Design review of a minibinder against a DUF86 domain-containing protein

The target is a DUF86 domain-containing protein, possibly a single domain of it: MELVEEHLKELKKYLDVWKKYKKEVKFWDFYENIDVQNMVLHCLFVAIQSAIDVANDIIVMKNLEEPSTYKESFEILRKNKIIPERLAKNLMALAGFRNIIAHLYFRVDTEKAYRVLKAGDRHLEEFFKIVRKFAKK

The starting design is an 87-residue minibinder: SEEEIEKIVDDGKAIVEEAAKTGKFITAPELHDMLKAKLKAIGASIEENKASVDEVIEAFVAAKFKAEAEAAGIDENDVMEQILNHN

A model of the two together, with the target as the first chain:
């Protein structure tokens, strides 16, 4: 209960930063400047991780089956009709991207990362709107 | 001159439009380097024309992403799967 509130606040905080970078960061500045890359990728990582943390909190709160991977956390929410299938697919893809940032940073494709910056925030925003009700409990 | 710079920027936009029609895209760095070379050839700097160059590059990246998603038959709402699973 209290922990899910903390993770929801973190998700909202980094979603707001994500939306700011989506508006302000130009492709070429991201492509050529490692400081901009580090700044943006850190924001994306924390936002996605916070969403995973919220999903895991809900799994515990609802006594749902235990996930074996971060991707599976969103599939469990889908199976239990907490989020729609289309949203789960996109969140699972973002969880995969978070894993690349965490474990294979040198393999992060800058063009693909830029596309995530420009299009990925809407899925986390939709997720936030669906699941923020769990903080009320 | 300003007219020559405008033509270079317009030529860049035409490249974006043609790539969108044919589905044949170069890389964004290649387009950037082409614009840089064309500006240099007339004595202009890409830094002084950054806003116009950024506009072309942003349009190119957007058009390339859209074309790749359409070619893959991927729903707009599944776009993260397209972006992240076609490495």
């Amino acid at each position: 209960m209290e922990l899910v509130e903390e993770h929801l606040k973190e998700l909202k905080k980094y979603l707001d930063v994500w939306k700011k970078y989506k508006k302000e960061v130009k492709f070429w500045d991201f492509y050529e400047n490692i400081d901009v890359q580090n700044m943006v990728l850190h924001c994306l990582f924390v936002a996605i991780q916070s969403a995973i943390d919220v999903a895991n909190d809900i799994i515990v709160m609802k006594n749902l089956e235990e996930p074996s991977t971060y991707k599976e956390s969103f599939e469990i929410l889908r199976k239990n009709k907490i989020i729609p299938e289309r949203l789960a697919k996109n969140l699972m893809a973002l969880a995969g991207f978070r894993n690349i940032i965490a474990h294979l940073y040198f393999r992060v494709d800058t063009e693909k990362a830029y596309r995530v910056l420009k299009a990925g925030d809407r899925h986390l925003e939709e997720f936030f709107k669906i699941v923020r009700k769990f903080a009320k409990k | 001159s300003e007219e020559e710079i405008e033509k270079i920027v317009d030529d860049g936009k035409a490249i974006v439009e043609e790539a969108a029609k044919t589905g044949k895209f170069i890389t964004a760095p290649e387009l950037h380097d082409m614009l840089k070379a064309k500006l240099k050839a007339i004595g202009a700097s890409i830094e002084e024309n950054k806003a116009s160059v950024d506009e072309v590059i942003e349009a190119f990246v957007a058009a390339k992403f859209k074309a790749e998603a359409e070619a893959a038959g991927i729903d707009e709402n599944d776009v993260m799967e397209q972006i992240l699973n076609h490495n």

The site is mostly helical. Binder helices 2 and 3 meet the target's aromatic F27, W28, Y31 and Y114, with helix 3 also forming salt bridges to target D29, E111 and R115. Binder helix 4 sets M80 and L84 against a largely nonpolar patch that includes target A93, L94, F97, V116 and A119. All structures and binding outcomes here come from computation rather than experiment. Each candidate is made from and compared with the baseline, the best design so far.

With P29S/E58R, predicted binding weakens sharply. In the baseline, binder P29 rests against target W28 and Y31, while binder E58 hydrogen-bonds to target Y114 and the F27 backbone. The candidate cannot be placed reliably on the target. Arginine may suit a position beside target K26 poorly, but the two mutations are not separated.

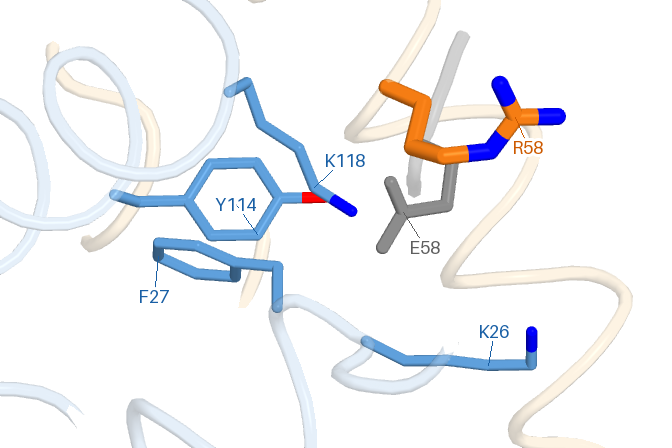
Binder mutation E58R, with the old side chain gray, the new one orange, and target K26, F27, Y114 and K118 blue. The close-ups each come from a single predicted structure, whose polar contacts are dashed; the text goes by what most predictions agree on, which may be fewer bonds.

According to the structural model, D54E/I57S/E58R/E68F greatly decreases binding, and again no dependable arrangement emerges. These helix 3 mutations replace the isoleucine against target F27, the glutamate bonded to target Y114 and the glutamate paired with target R115. Any of those losses could matter.

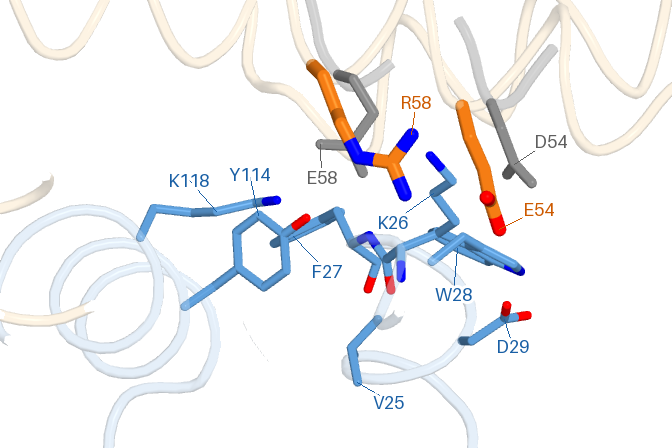
E58R and D54E, overlaid on the baseline's pose, near target K26, F27, D29 and Y114.

Predicted binding after T27S/V61L is stronger, and this becomes the baseline. Binder L61 keeps valine's contacts with target F27 and Y114 and also reaches E111, which binder S27 now grazes. Binder A28 gains a backbone hydrogen bond to target E111, although hydrogen bonds to target W28 and N90 are lost. A closer fit around E111 plausibly explains the gain.

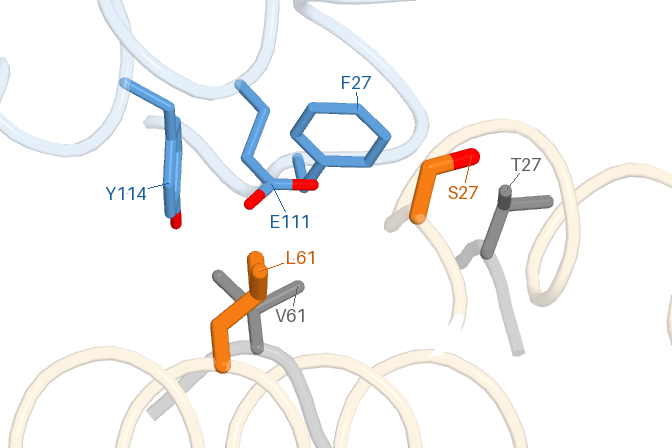
V61L and T27S beside target F27, E111 and Y114.

If the binder undergoes H32E/K64M, the complex is expected to form much less readily. Binder H32 lies against target W28 and Y31 and hydrogen-bonds to target E32; glutamate keeps the W28 contact but brings like charges together. Methionine at binder position 64 gives up the salt bridge to target E111. Both appear to match acidic target residues less well.

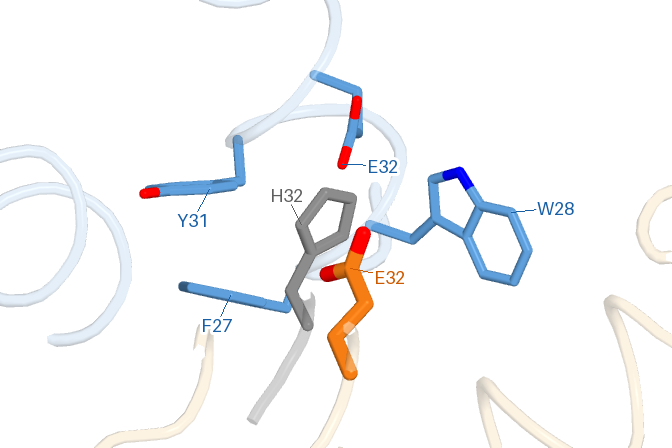
H32E among target F27, W28, Y31 and E32.

With P29D/E58D, modelled binding improves, and both mutations are carried forward. Binder D29 retains proline's contact with target Y31 but not F27. The shorter binder D58 keeps the hydrogen bond to target Y114 while releasing K26 and the F27 backbone. Binder M80 regains its backbone hydrogen bond to target N90, but the local contacts do not explain the improvement.

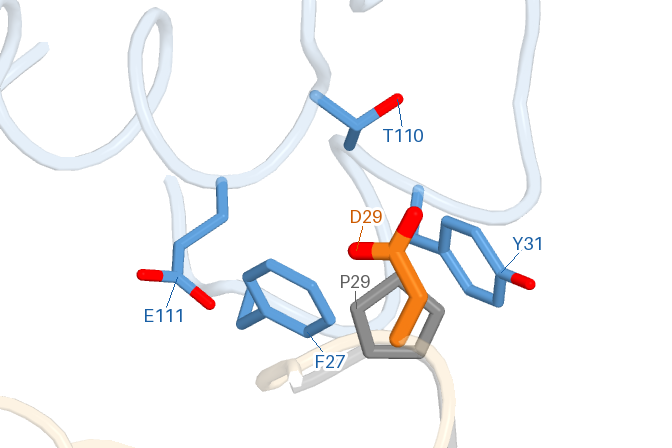
P29D near target F27, Y31, T110 and E111.

The structural model predicts that H32Y/V79S greatly decreases binding. Binder Y32 preserves histidine's aromatic contacts and its hydrogen bond to target E32, yet binder K36 leaves target W28 and binder K50 loses its salt bridge to target D29. On helix 4, serine only skims target H123, where valine packed. Disturbed neighbours or lost nonpolar contact could be responsible.

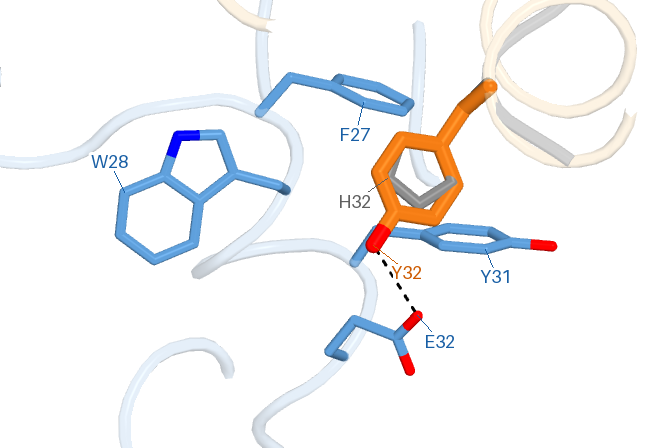
H32Y against target F27, W28, Y31 and E32.

Computed binding after K36M/I57L/F65M/L84G is far weaker. Binder M36 stays on target W28 but cannot keep lysine's salt bridge to target E32. Binder G84 has no side chain to cover target A93, L94, F97 and V116 as leucine did. These seem the likelier causes, since binder positions 57 and 65 keep their partners.

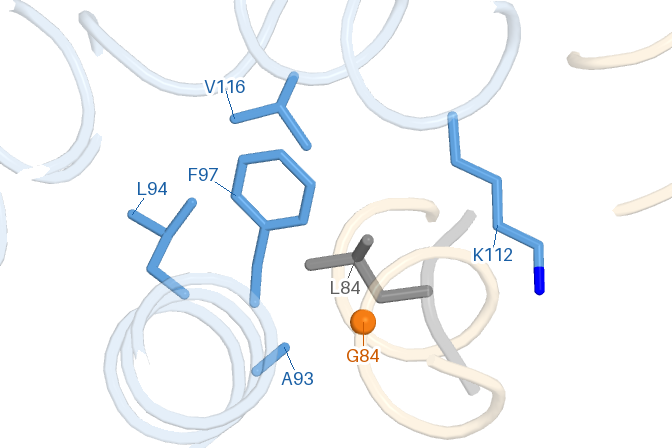
L84G facing target A93, L94, F97 and V116.

If the binder takes I57F/N85A, the complex is predicted to form far less readily. Binder F57 reaches target W28 as well as F27, while binder A85 loses only a faint contact with target A93. Hydrogen bonds from binder A28 to target E111 and binder D33 to target Y31 disappear, suggesting that the bulkier ring shifts helix 2.

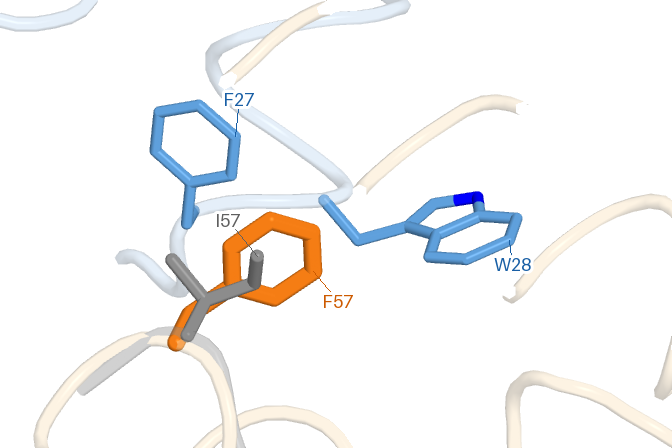
I57F beside target F27 and W28.

With K36H/D54F/V79K/I83W, predicted binding drops steeply, and the binder's placement becomes uncertain. In the baseline, binder K36 pairs with target E32, binder D54 hydrogen-bonds to the target W28 backbone, and binder V79 and I83 touch target H123 and R115, respectively. Phenylalanine cannot supply aspartate's hydrogen bond, though no single cause can be assigned.

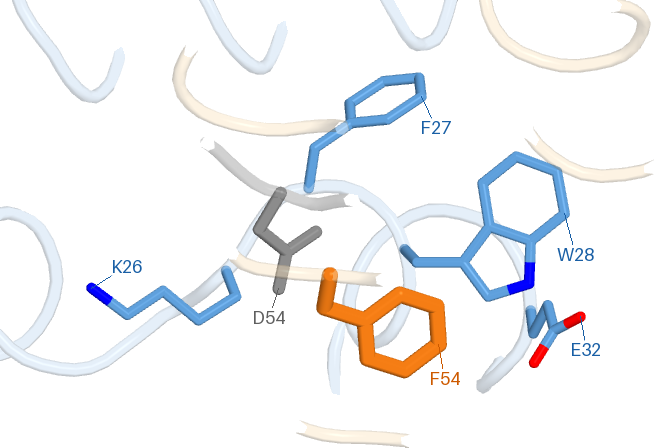
D54F near target K26, F27, W28 and E32.

According to the model, D58W/E81F markedly decreases binding. Binder W58 lies against target Y114 and K118 without aspartate's hydrogen bond to Y114. Binder F81 keeps glutamate's contacts with target K89 and N90, but the neighbouring binder M80 loses its hold on N90. The added aromatic surface apparently does not repay these losses.

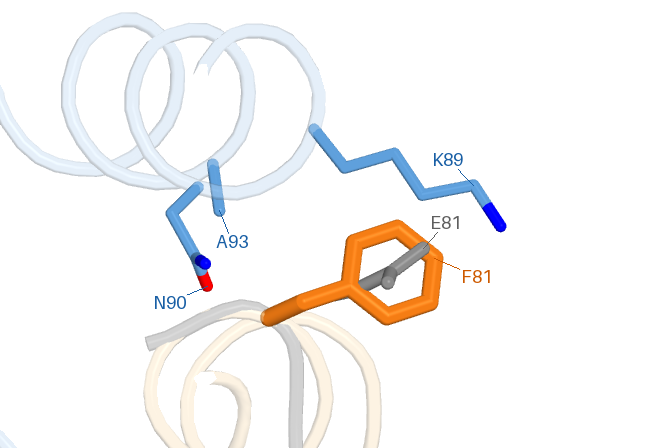
E81F beside target K89, N90 and A93.

Binding after I26P/I46V/F60L/F65Q is predicted to be stronger, and all four mutations enter the baseline. Binder P26 still grazes target E111, and binder V46 still meets target W28. Binder L60 has no stable target contact, while binder Q65 lightly touches target R115 and now A119. Packing is gained at target E32, R122 and K112 and lost elsewhere, so the contacts offer no clear explanation.

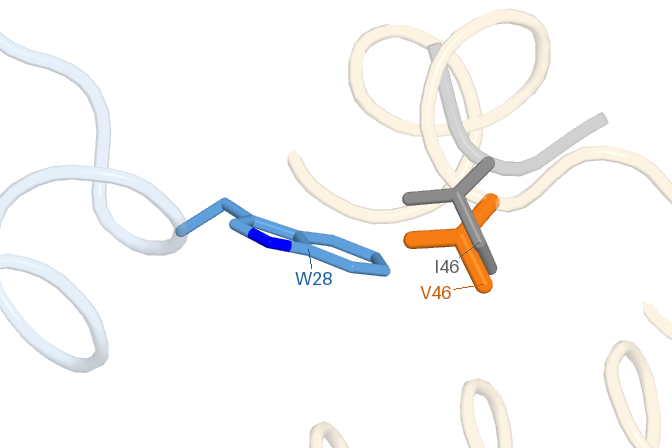
I46V next to target W28.

If the binder undergoes D29F/D78N/E81G/L84A, the complex is expected to form much less readily. Binder A84 retains target A93 but loses L94, F97 and V116. Binder N78 trades a salt bridge with target R86 for a hydrogen bond to target N90. Contacts change little at binder positions 29 and 81, which points toward the uncovered patch and the lost charge pair.

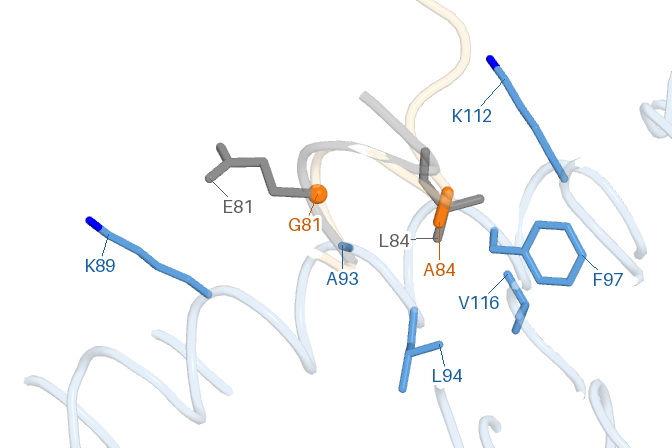
L84A and E81G facing target K89, A93, L94, F97 and V116.

With H32Y/M80W, modelled binding weakens greatly. Binder W80 gains target R115, V116 and a hydrogen bond to H123, but loses methionine's contact with target L94 and its backbone bond to N90. Binder Y32 keeps histidine's partners, while binder K36 again leaves target W28. That recurrence suggests tyrosine displaces the lysine, although H32Y is not tested alone.

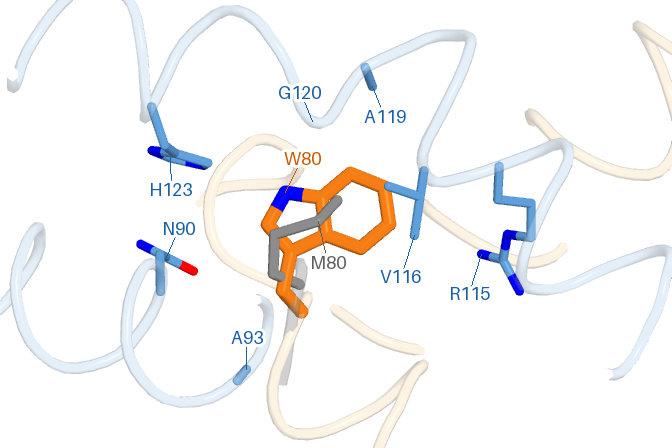
M80W among target N90, R115, V116, A119 and H123.

In the structural model, V53I/M80F decreases binding. Binder I53 remains on target W28, and binder F80 keeps methionine's packing and adds target V116. However, the backbone hydrogen bond to target N90 goes, as does the bond from binder D58 to target Y114. The extra bulk may unsettle these polar contacts.

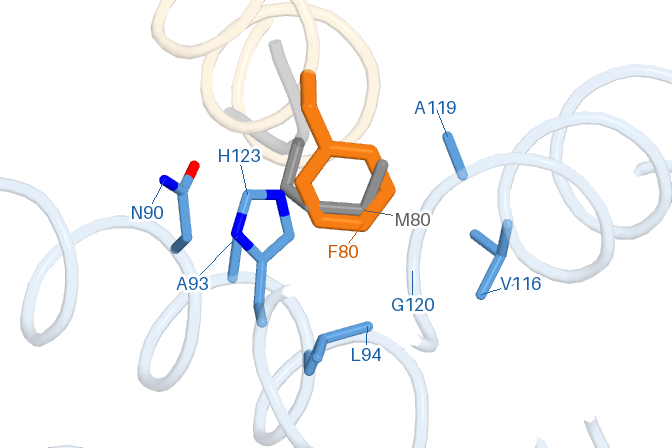
M80F among target N90, L94, V116, A119 and H123.

Predicted binding after S27T/E81G is about the same, so the baseline stays. Binder position 27 only brushes target E111 with either side chain, and binder G81 gives up just a marginal contact with target K89. Both positions look tolerant of these mutations, making E81G an unlikely cause of the earlier decline alongside L84A.

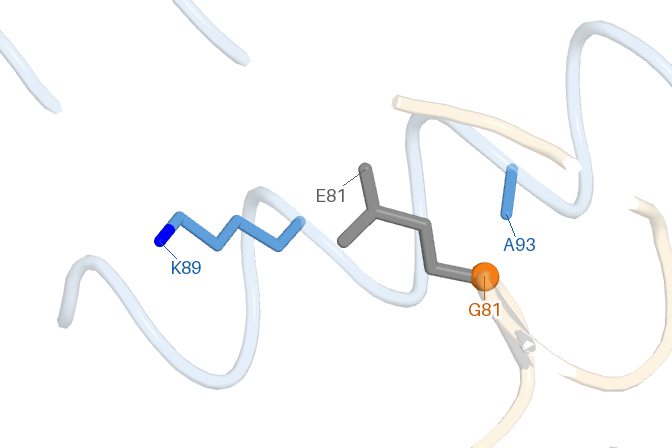
E81G near target K89 and A93.

If the binder takes D78R/L84W, the complex is predicted to form less readily. Binder R78 loses aspartate's salt bridge to target R86 and puts a positive charge near target K89. Binder W84 covers target A93, F97 and V116 but misses L94. Charge repulsion and a poorer fit are both plausible.

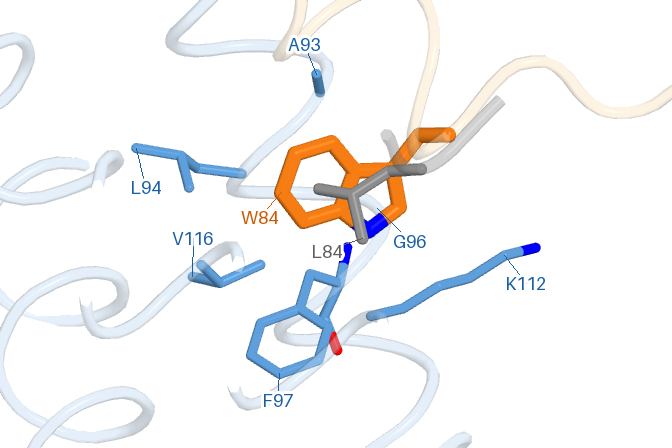
L84W facing target A93, L94, F97 and V116.

With V53R/E68M/M80L/E81R, computed binding weakens sharply. Binder R53 stays on target W28 and adds a salt bridge to target D29, but binder M68 forfeits the one to target R115. Binder L80 shifts toward target R115 and V116, abandoning N90, L94, G120 and H123. Binder R81 hydrogen-bonds to target N90 while approaching the like-charged target R86. The losses appear to outweigh the new bonds.

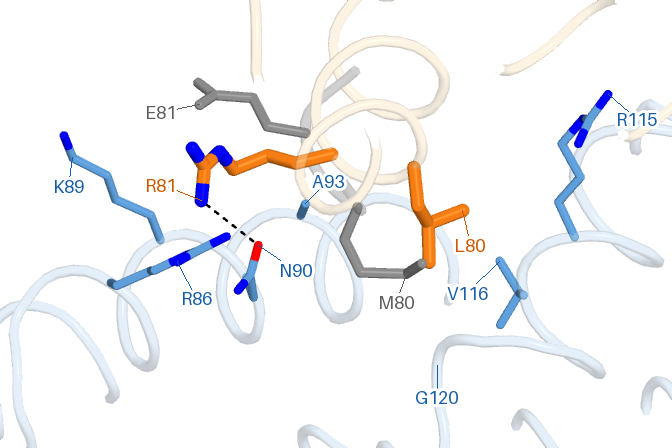
M80L and E81R near target R86, K89, N90, R115 and V116.

The best design overall carries I26P/T27S/P29D/I46V/E58D/F60L/V61L/F65Q. Its interface is modelled with confidence, and its predicted binding is far better than the starting design's.

Its sequence is: SEEEIEKIVDDGKAIVEEAAKTGKFPSADELHDMLKAKLKAIGASVEENKASVDEVIDALLAAKQKAEAEAAGIDENDVMEQILNHN

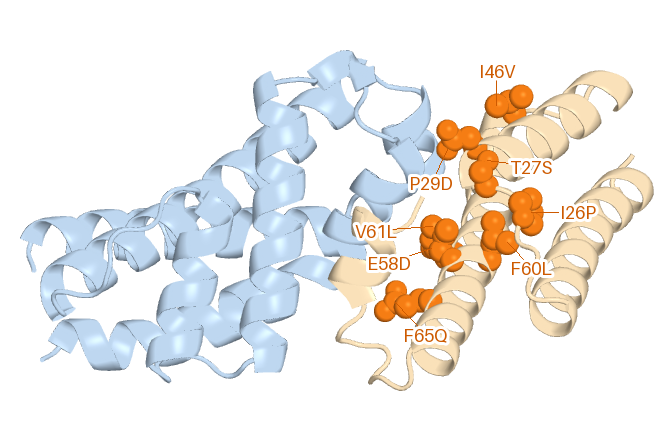
The final complex, with the target pale blue, the binder pale orange and side chains that differ from the start as orange spheres.

The predictions favor moderately sized nonpolar side chains on both parts of this site. On the binder, I57 covers target F27, V46 and V53 meet target W28, and L61 spans target E111, Y114 and R115. Binder M80 and L84 fit the patch around target L94: every candidate replacing either, whether with something smaller, similar in size or larger, is predicted to bind less well.

Around that packing, the predictions favor matched polar partners. These are binder H32 and K36 for target E32, binder D54 for the target W28 backbone, and a short acid at binder position 58 for target Y114. Binder K50, K64, E68 and D78 pair with target D29, E111, R115 and R86, respectively. Binder positions 27 and 81 appear more forgiving of small residues.

The predictions disfavor removing those salt bridges, bringing like charges together without compensation, shrinking binder L84, and adding aromatic bulk at binder positions 32, 54, 57, 58, 80 or 84. Because every candidate combines mutations, these preferences for individual positions remain inferences.